The target is a dehydrogenase from Gammaproteobacteria.

Target sequence: MNDTEFHAEQMALLEAFNQRLQDYAAAPEGATLVELAQQFDALCANPETIMDDAPALVYRLLTIAPQFTEAFPRDLLWYLGQECLHFMPDEEIEMFTRLDEQRRAALGEGVEFNWLEARAAEKGLQ

Starting minibinder sequence: SEELRRIIRRYTMRIIETMNEIYDLEQEGPEENALEIRILQLYLKKLKYLLARTIRKLAEAEQ

The two are predicted to dock like this:
């Protein structure tokens, strides 16, 4: 999987999360998150700035509404980086960094690399 | 804290390699490679953050 394809998969995870956040904010129990959900929707609508703005916005969301921490994809949290890395232990950061190095090495060798299978293998080793 | 020094060296090398990749893509064609260059710039930003964080951890461990 090349960098462009990997990026597109991460953006799909972000959009999927955005849909869940919109659904939550539309319900009465989510009313306190309506402004944040609007910012998230605007984020996803602006591909030129999404990667600059996403880390701080996700950090703010998980700080204000920590119940979303388990719903937010770990791969994506690592991918966004910056402030998002605050929510990840060092071992998890190192695991994803190794996976990405393996993906890049496979790309350079012309060998197919399956991210999900490699991720599962990392967890199965420990 | 030999492990932290090893991690610092790894991130430093990846930063240099990534900078070289960006430079090469810019020489080939900055407009046709714009998305890849942008992805690598974001990866570079993450590597610099991880390097700075690891350097701080090493300094704290050696106090």
């Amino acid at each position: 999987m090349n960098d462009t394809e990997f990026h597109a998969e991460q953006m799909a995870l972000l959009e999927a999360f955005n849909q869940r956040l919109q659904d939550y904010a539309a319900a009465p129990e989510g009313a306190t998150l309506v402004e944040l959900a609007q910012q998230f929707d605007a984020l996803c609508a602006n591909p030129e700035t999404i990667m600059d703005d996403a880390p701080a916005l996700v950090y703010r969301l998980l700080t204000i509404a920590p119940q979303f921490t388990e719903a937010f994809p770990r791969d994506l949290l690592w991918y966004l980086g910056q402030e998002c890395l605050h929510f990840m232990p060092d071992e998890e950061i190192e695991m994803f960094t190794r996976l990405d190095e393996q993906r890049r090495a496979a790309l350079g060798e012309g060998v197919e690399f399956n991210w999900l299978e490699a991720r599962a293998a990392e967890k199965g080793l420990q | 804290s030999e492990e932290l020094r090893r991690i610092i060296r790894r991130y430093t090398m990846r930063i240099i390699e990534t900078m070289n990749e960006i430079y090469d893509l810019e020489q080939e064609g900055p407009e046709e490679n714009a998305l890849e260059i942008r992805i690598l710039q974001l990866y570079l930003k993450k590597l610099k953050y991880l390097l700075a964080r690891t350097i701080r951890k090493l300094a704290e461990a050696e106090q």

All structures and effects on binding described here are computed predictions, not measurements.

Step 1 is R10H, in the binder's first helix, where Arg10 forms a salt bridge with the target's Glu101. In this binder, R10H is predicted not to alter binding, and the starting design is retained. His10 hydrogen-bonds to Glu101 and rests against it, while the binder's Leu50 picks up the target's Thr97. These contacts may make up for the lost charge pairing.

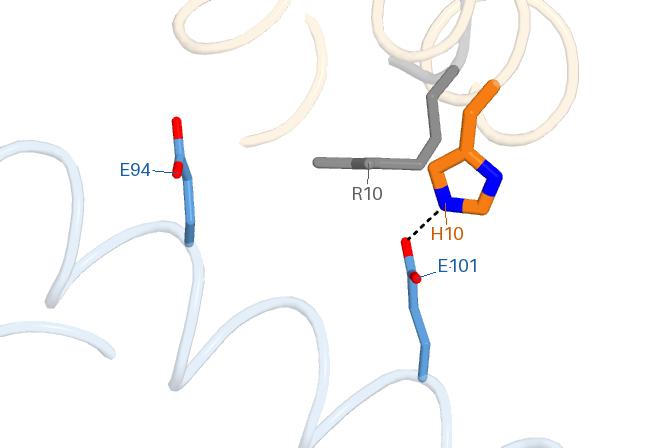
R10H beside the target's Glu94 and Glu101, with the old side chain in gray, the new one in orange and target residues in blue. The close-ups each come from a single predicted structure, whose polar contacts are dashed; the text follows the consensus of the predictions, so the two can differ.

Step 2 is I7V+E21I, both in the first helix. Ile7 only grazes the target's Glu94, and Glu21 only grazes its Arg104. Note on I7V+E21I: predicted binding stays put, and neither mutation is kept. Neither Val7 nor Ile21 holds a steady contact, so there is probably little to lose and nothing gained.

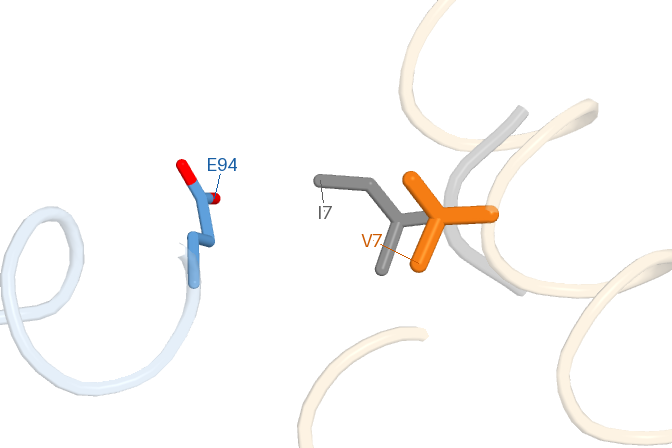
I7V near the target's Glu94.

Step 3, K46Y+Y49V, moves to the second helix. Lys46 hydrogen-bonds to the backbone of the target's Trp78 and Tyr79 and lies against Trp78 and Gly81, while Tyr49 covers the target's Gln82 and Leu85. Against the best design so far, K46Y+Y49V likely loses on predicted binding and is dropped. Tyr46 still hydrogen-bonds to Trp78 but loses the bond to Tyr79, and the smaller Val49 hardly reaches Leu85. Either the missing charge or the thinner packing could be responsible.

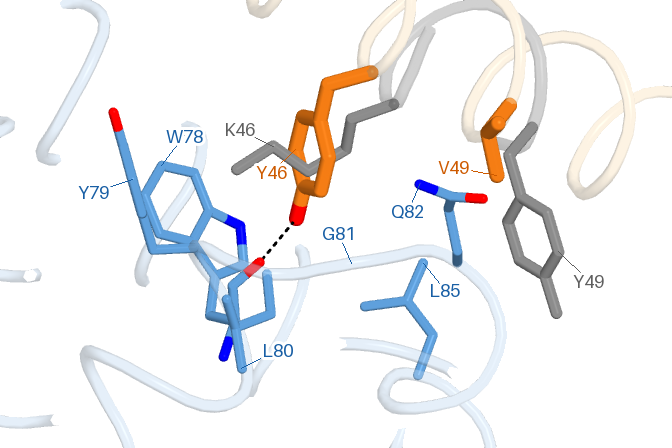
K46Y+Y49V with the target's Trp78, Tyr79, Gly81, Gln82 and Leu85.

Step 4, E21R+K46Y, again replaces the lysine bonded to the target's Trp78 and Tyr79, this time along with Glu21, at the fringe near the target's Arg104. In this binder, E21R+K46Y is predicted to reduce binding sharply, and it is discarded. The binder can no longer be placed reliably, so no new contacts can be read. Tyr46 is common to this step and the previous one, which makes it a suspect, but Arg21 might also be repelled by Arg104.

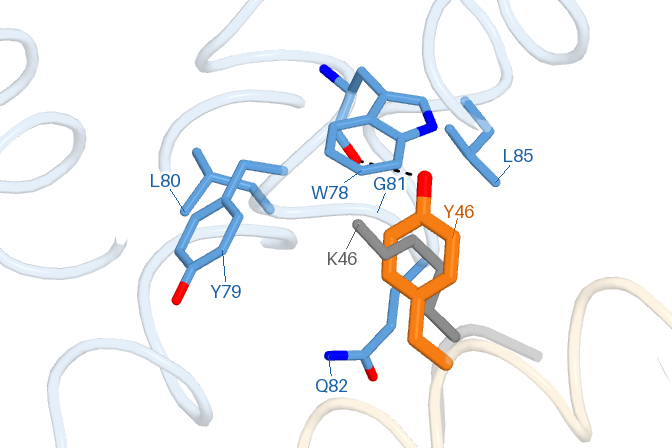
K46Y with the target's Trp78, Tyr79, Gly81 and Gln82.

Step 5 is K46G alone, removing the side chain that reaches the target's Trp78, Tyr79 and Gly81. Note on K46G: predicted binding goes down steeply, so Lys46 stays. Again no trustworthy bound arrangement emerges. Glycine offers neither packing nor a charged tip for backbone carbonyls, and it can destabilize a helix. Together with the tyrosine results, this suggests that position 46 is an anchor suited to a long, positive side chain.

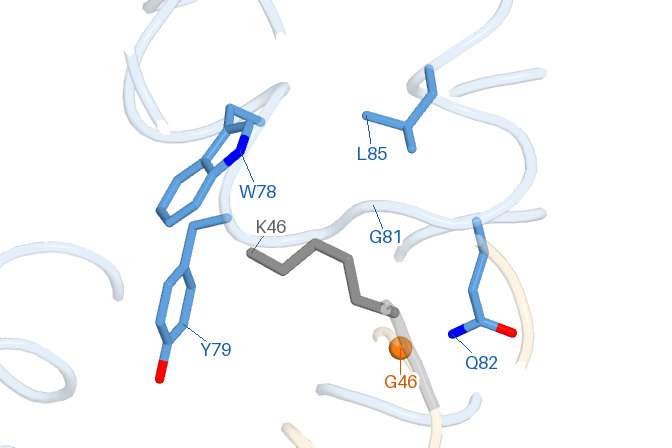
K46G with the target's Trp78, Tyr79 and Gly81.

Step 6 is E36P, early in the second helix, where Glu36 sits against the target's like-charged Asp3. Against the best design so far, E36P likely ties on predicted binding and is not adopted. Pro36 just brushes the target's Thr4. Proline is often tolerated near the start of a helix, and any relief from repulsion seems small or offset by lost packing.

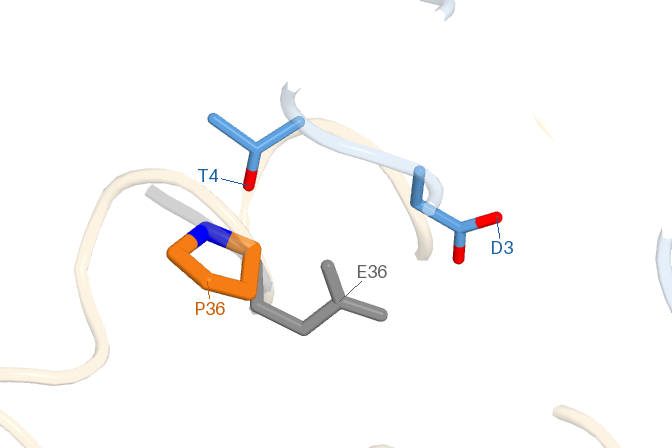
E36P near the target's Asp3 and Thr4.

Step 7, E36A, replaces the same glutamate beside the target's Asp3 with a small, helix-friendly residue. In this binder, E36A is expected to leave binding unchanged, and Glu36 remains. Ala36 has no lasting contact with the target, which suggests that the like-charge pair costs little overall.

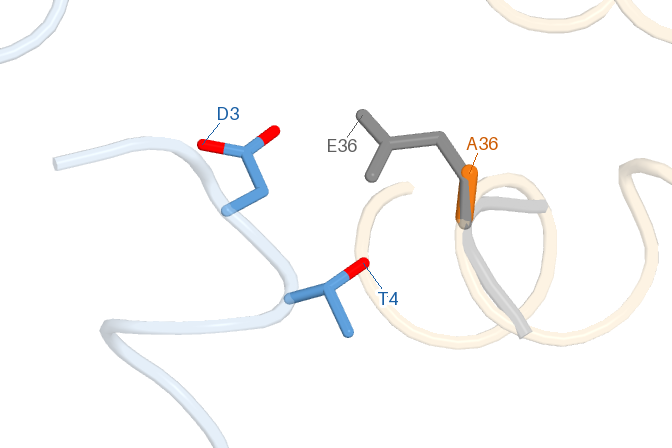
E36A near the target's Asp3 and Thr4.

Step 8 is I39H, in the second helix, where Ile39 packs against the target's Asp3 and His7. Note on I39H: predicted binding goes down, and the mutation is rejected. His39 keeps Asp3, trades His7 for Phe6, and hydrogen-bonds to the target's Asp100 and Arg103. Elsewhere, the binder's Glu21 pairs with the target's Arg104, and its Tyr43 gains the target's Thr97 and Glu101. Despite these additions, a polar ring may fit this spot less well than an aliphatic chain.

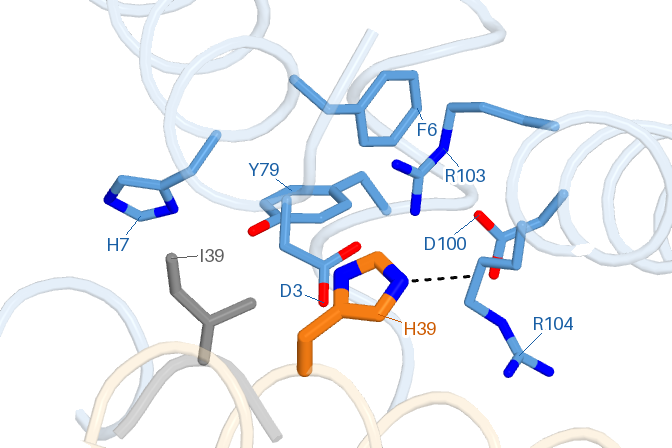
I39H among the target's Asp3, Phe6, His7, Asp100 and Arg103.

Step 9 is E36R+K57R, at opposite ends of the second helix. Glu36 adjoins the target's Asp3, and Lys57 forms a salt bridge with its Asp90. Against the best design so far, E36R+K57R likely ties on predicted binding, and both mutations are set aside. Arg36 finds no stable partner, even with Asp3 nearby. Arg57 pairs with the target's Glu94 as well as Asp90, perhaps adding little because lysine already supplies the charge.

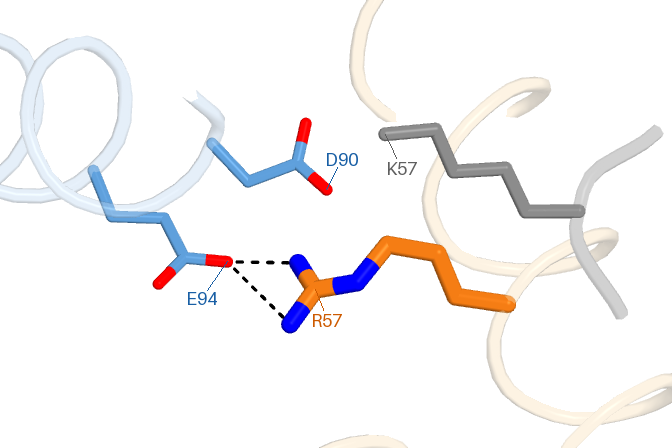
K57R with the target's Asp90 and Glu94.

Step 10, I7R, returns to the first-helix isoleucine that scarcely reaches the target's Glu94. In this binder, I7R is predicted to boost binding, and it gives the new best design so far. Arg7 lies along Glu94 and forms a salt bridge with the target's Asp90. Unlike isoleucine or valine, arginine has the length and charge to engage this acidic helix, which probably explains the gain.

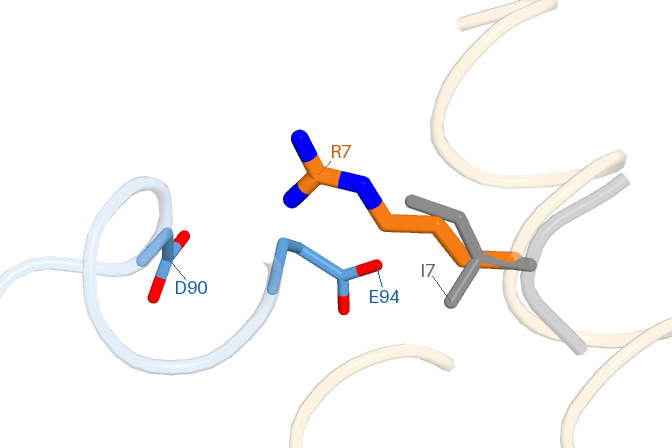
I7R with the target's Asp90 and Glu94.

Step 11, built on the I7R design, is L42V. Leu42, in the second helix, rests on the target's Met51. Note on L42V: predicted binding stays put, and leucine is retained. Val42 still touches Met51, so a shorter hydrophobic side chain appears sufficient.

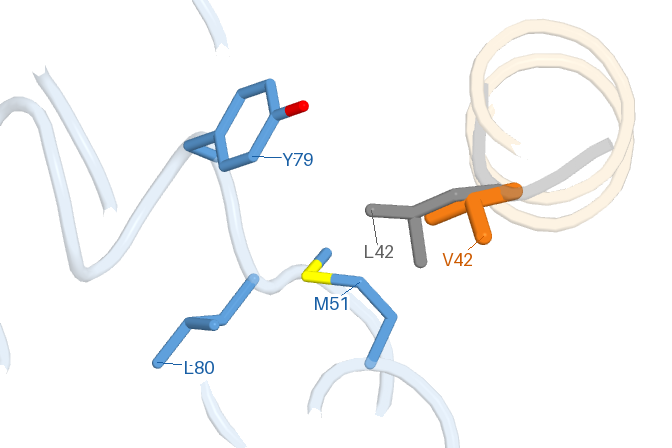
L42V with the target's Met51, Tyr79 and Leu80.

Step 12 is K45R, one helical turn further on, where Lys45 leans on the target's Gln82. Against the best design so far, K45R likely ties on predicted binding and is not carried forward. Arg45 keeps Gln82 and adds a salt bridge to the target's Asp52 and a hydrogen bond to its Met51 backbone. The contacts do not explain why this brings no gain.

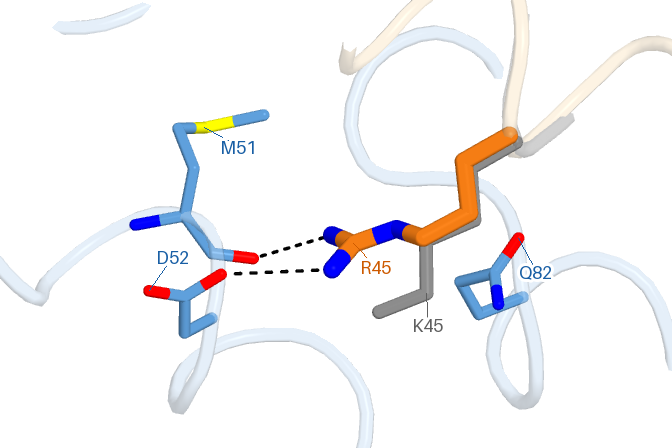
K45R with the target's Met51, Asp52 and Gln82.

Step 13, K57N, removes the charge from the lysine paired with the target's Asp90. In this binder, K57N is predicted not to alter binding, and Lys57 stays. Asn57 hydrogen-bonds to Asp90 instead, and the binder's Arg53 gains a hydrogen bond to the target's Met88 backbone. With other basic residues nearby, a neutral polar group seems to be enough.

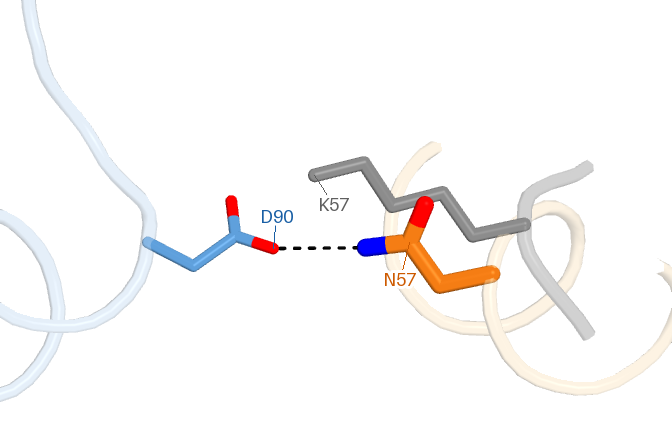
K57N with the target's Asp90.

Step 14 is L50M, in the second helix, where Leu50 contacts the target's hydrophobic Leu85 and Ile93. Note on L50M: computed binding holds steady, and the mutation is not kept. Met50 retains only Ile93. The binder's Arg53 again reaches the target's Met88 backbone, and its Glu21 is no longer close to the target's Asp3. Methionine may be a passable hydrophobic substitute, or these shifts may balance out.

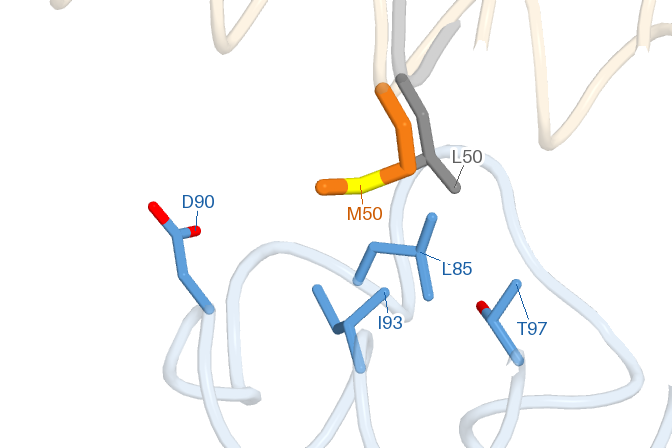
L50M with the target's Leu85, Asp90, Ile93 and Thr97.

Step 15, I39L, swaps the isoleucine lying on the target's Asp3 and His7 for its isomer. Against the best design so far, I39L likely wins on predicted binding, and it is carried forward with I7R. Leu39 touches the same residues. Elsewhere, the binder's Leu50 loses the target's Ile93, and its Glu21 leaves the like-charged Asp3, a shift that also came with L50M without a gain. The contacts give no clear explanation, though leucine's shape or greater helix propensity may help.

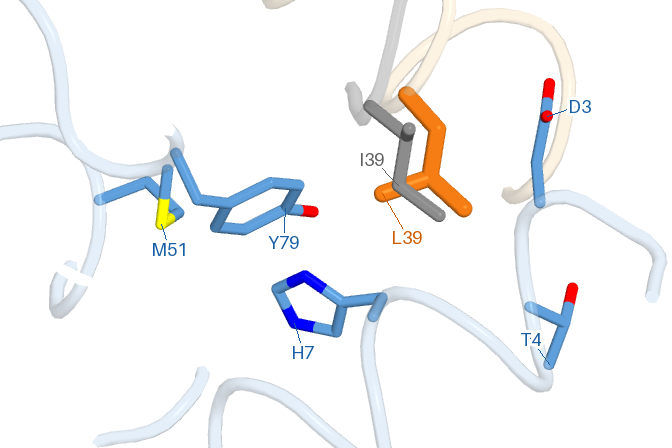
I39L with the target's Asp3, His7, Met51 and Tyr79.

Step 16 is L35E+K46R, both in the second helix. Leu35 rests on the target's Thr4, while Lys46 packs against its Trp78 and Tyr79 and hydrogen-bonds to their backbone. In this binder, L35E+K46R is predicted to boost binding, and both mutations join the best design so far. Arg46 keeps the packing and the Tyr79 bond, loses the Trp78 bond, and forms a salt bridge with the target's Asp100, although it also nears the target's Arg104. Glu35 hardly meets Thr4, which the binder's Leu39 now contacts. The binder's Glu36 leaves the target's Asp3, and its Arg38 loses a salt bridge to the target's Asp52. The Asp100 pairing is a plausible source of the gain, but neither mutation is tested alone.

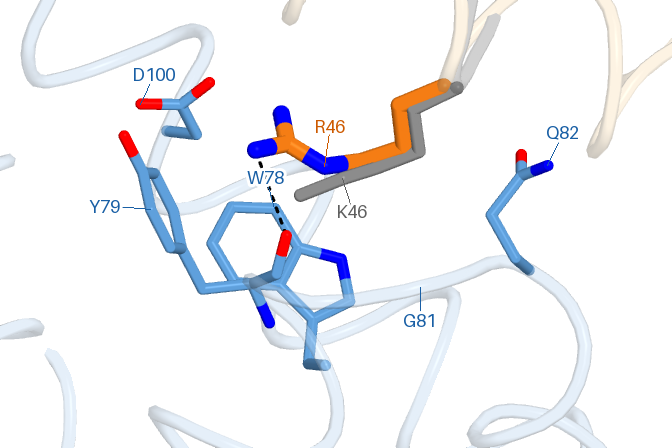
K46R with the target's Trp78, Tyr79, Gly81, Gln82 and Asp100.

Step 17 is R10K+K45E. In the first helix, Arg10 now forms salt bridges with the target's Glu94 and Glu101; in the second, Lys45 only skims the target's Asp52 and Gln82. Note on R10K+K45E: predicted binding goes down, and the pair is dropped. Lys10 preserves the salt bridges, Glu45 grazes Gln82, and the binder's Arg7 regains the target's Asp90. A negative charge near Asp52 may be unfavorable, or lysine may hold the glutamates less well, but the effects cannot be separated.

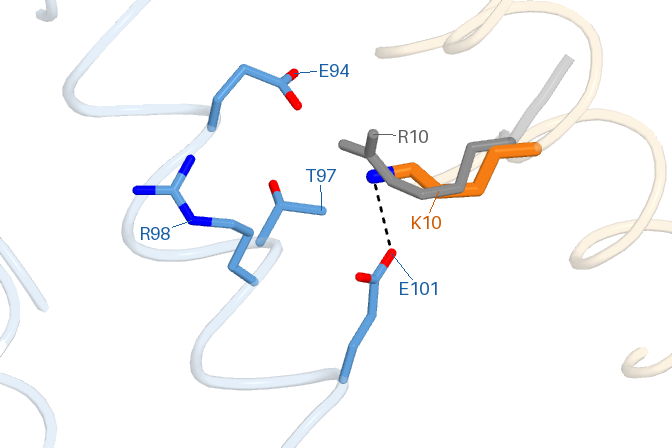
R10K with the target's Glu94, Thr97, Arg98 and Glu101.

The best design overall comes from step 16 and carries I7R+L35E+I39L+K46R. It is predicted to bind far better than the starting design, with a confidently modelled interface.

Final sequence: SEELRRRIRRYTMRIIETMNEIYDLEQEGPEENAEEIRLLQLYLKRLKYLLARTIRKLAEAEQ

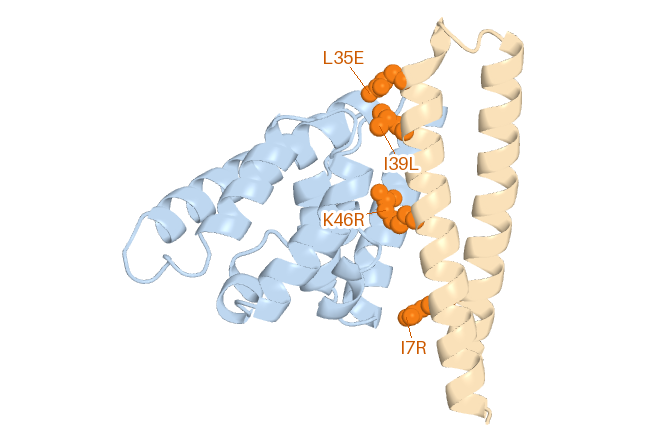
The final complex, with the target in pale blue, the binder in pale orange and side chains that differ from the start as orange spheres.

The predictions favor a binder that presents positive charge to the target's acidic helix. In the final design, the binder's Arg7, Arg10 and Arg14 pair with the target's Glu91, Glu94 and Glu101, its Tyr11 hydrogen-bonds to Glu94, and its Arg53 and Lys57 pair with Asp90. Arginine at position 7 has the clearest support, while positions 10 and 57 tolerate the neutral hydrogen-bonding residues tried.

Along the second helix, the predictions favor a long, basic side chain at position 46, reaching the target's Trp78 and Tyr79 and, as arginine, Asp100. Position 39 does best with leucine against the target's Asp3, Thr4 and His7. Position 42 accepts leucine or valine against the target's Met51, and position 50 accepts leucine or methionine. The binder's Tyr43 and Tyr49 add packing, on the target's Arg104 and on its Gln82 and Leu85 respectively. Position 36 appears indifferent.

The predictions argue against glycine at 46 and histidine at 39. Tyrosine at 46, valine at 49, arginine at 21, lysine at 10 and glutamate at 45 also call for caution, though each fares poorly only as part of a pair. Extra modelled contacts alone are no assurance of stronger predicted binding.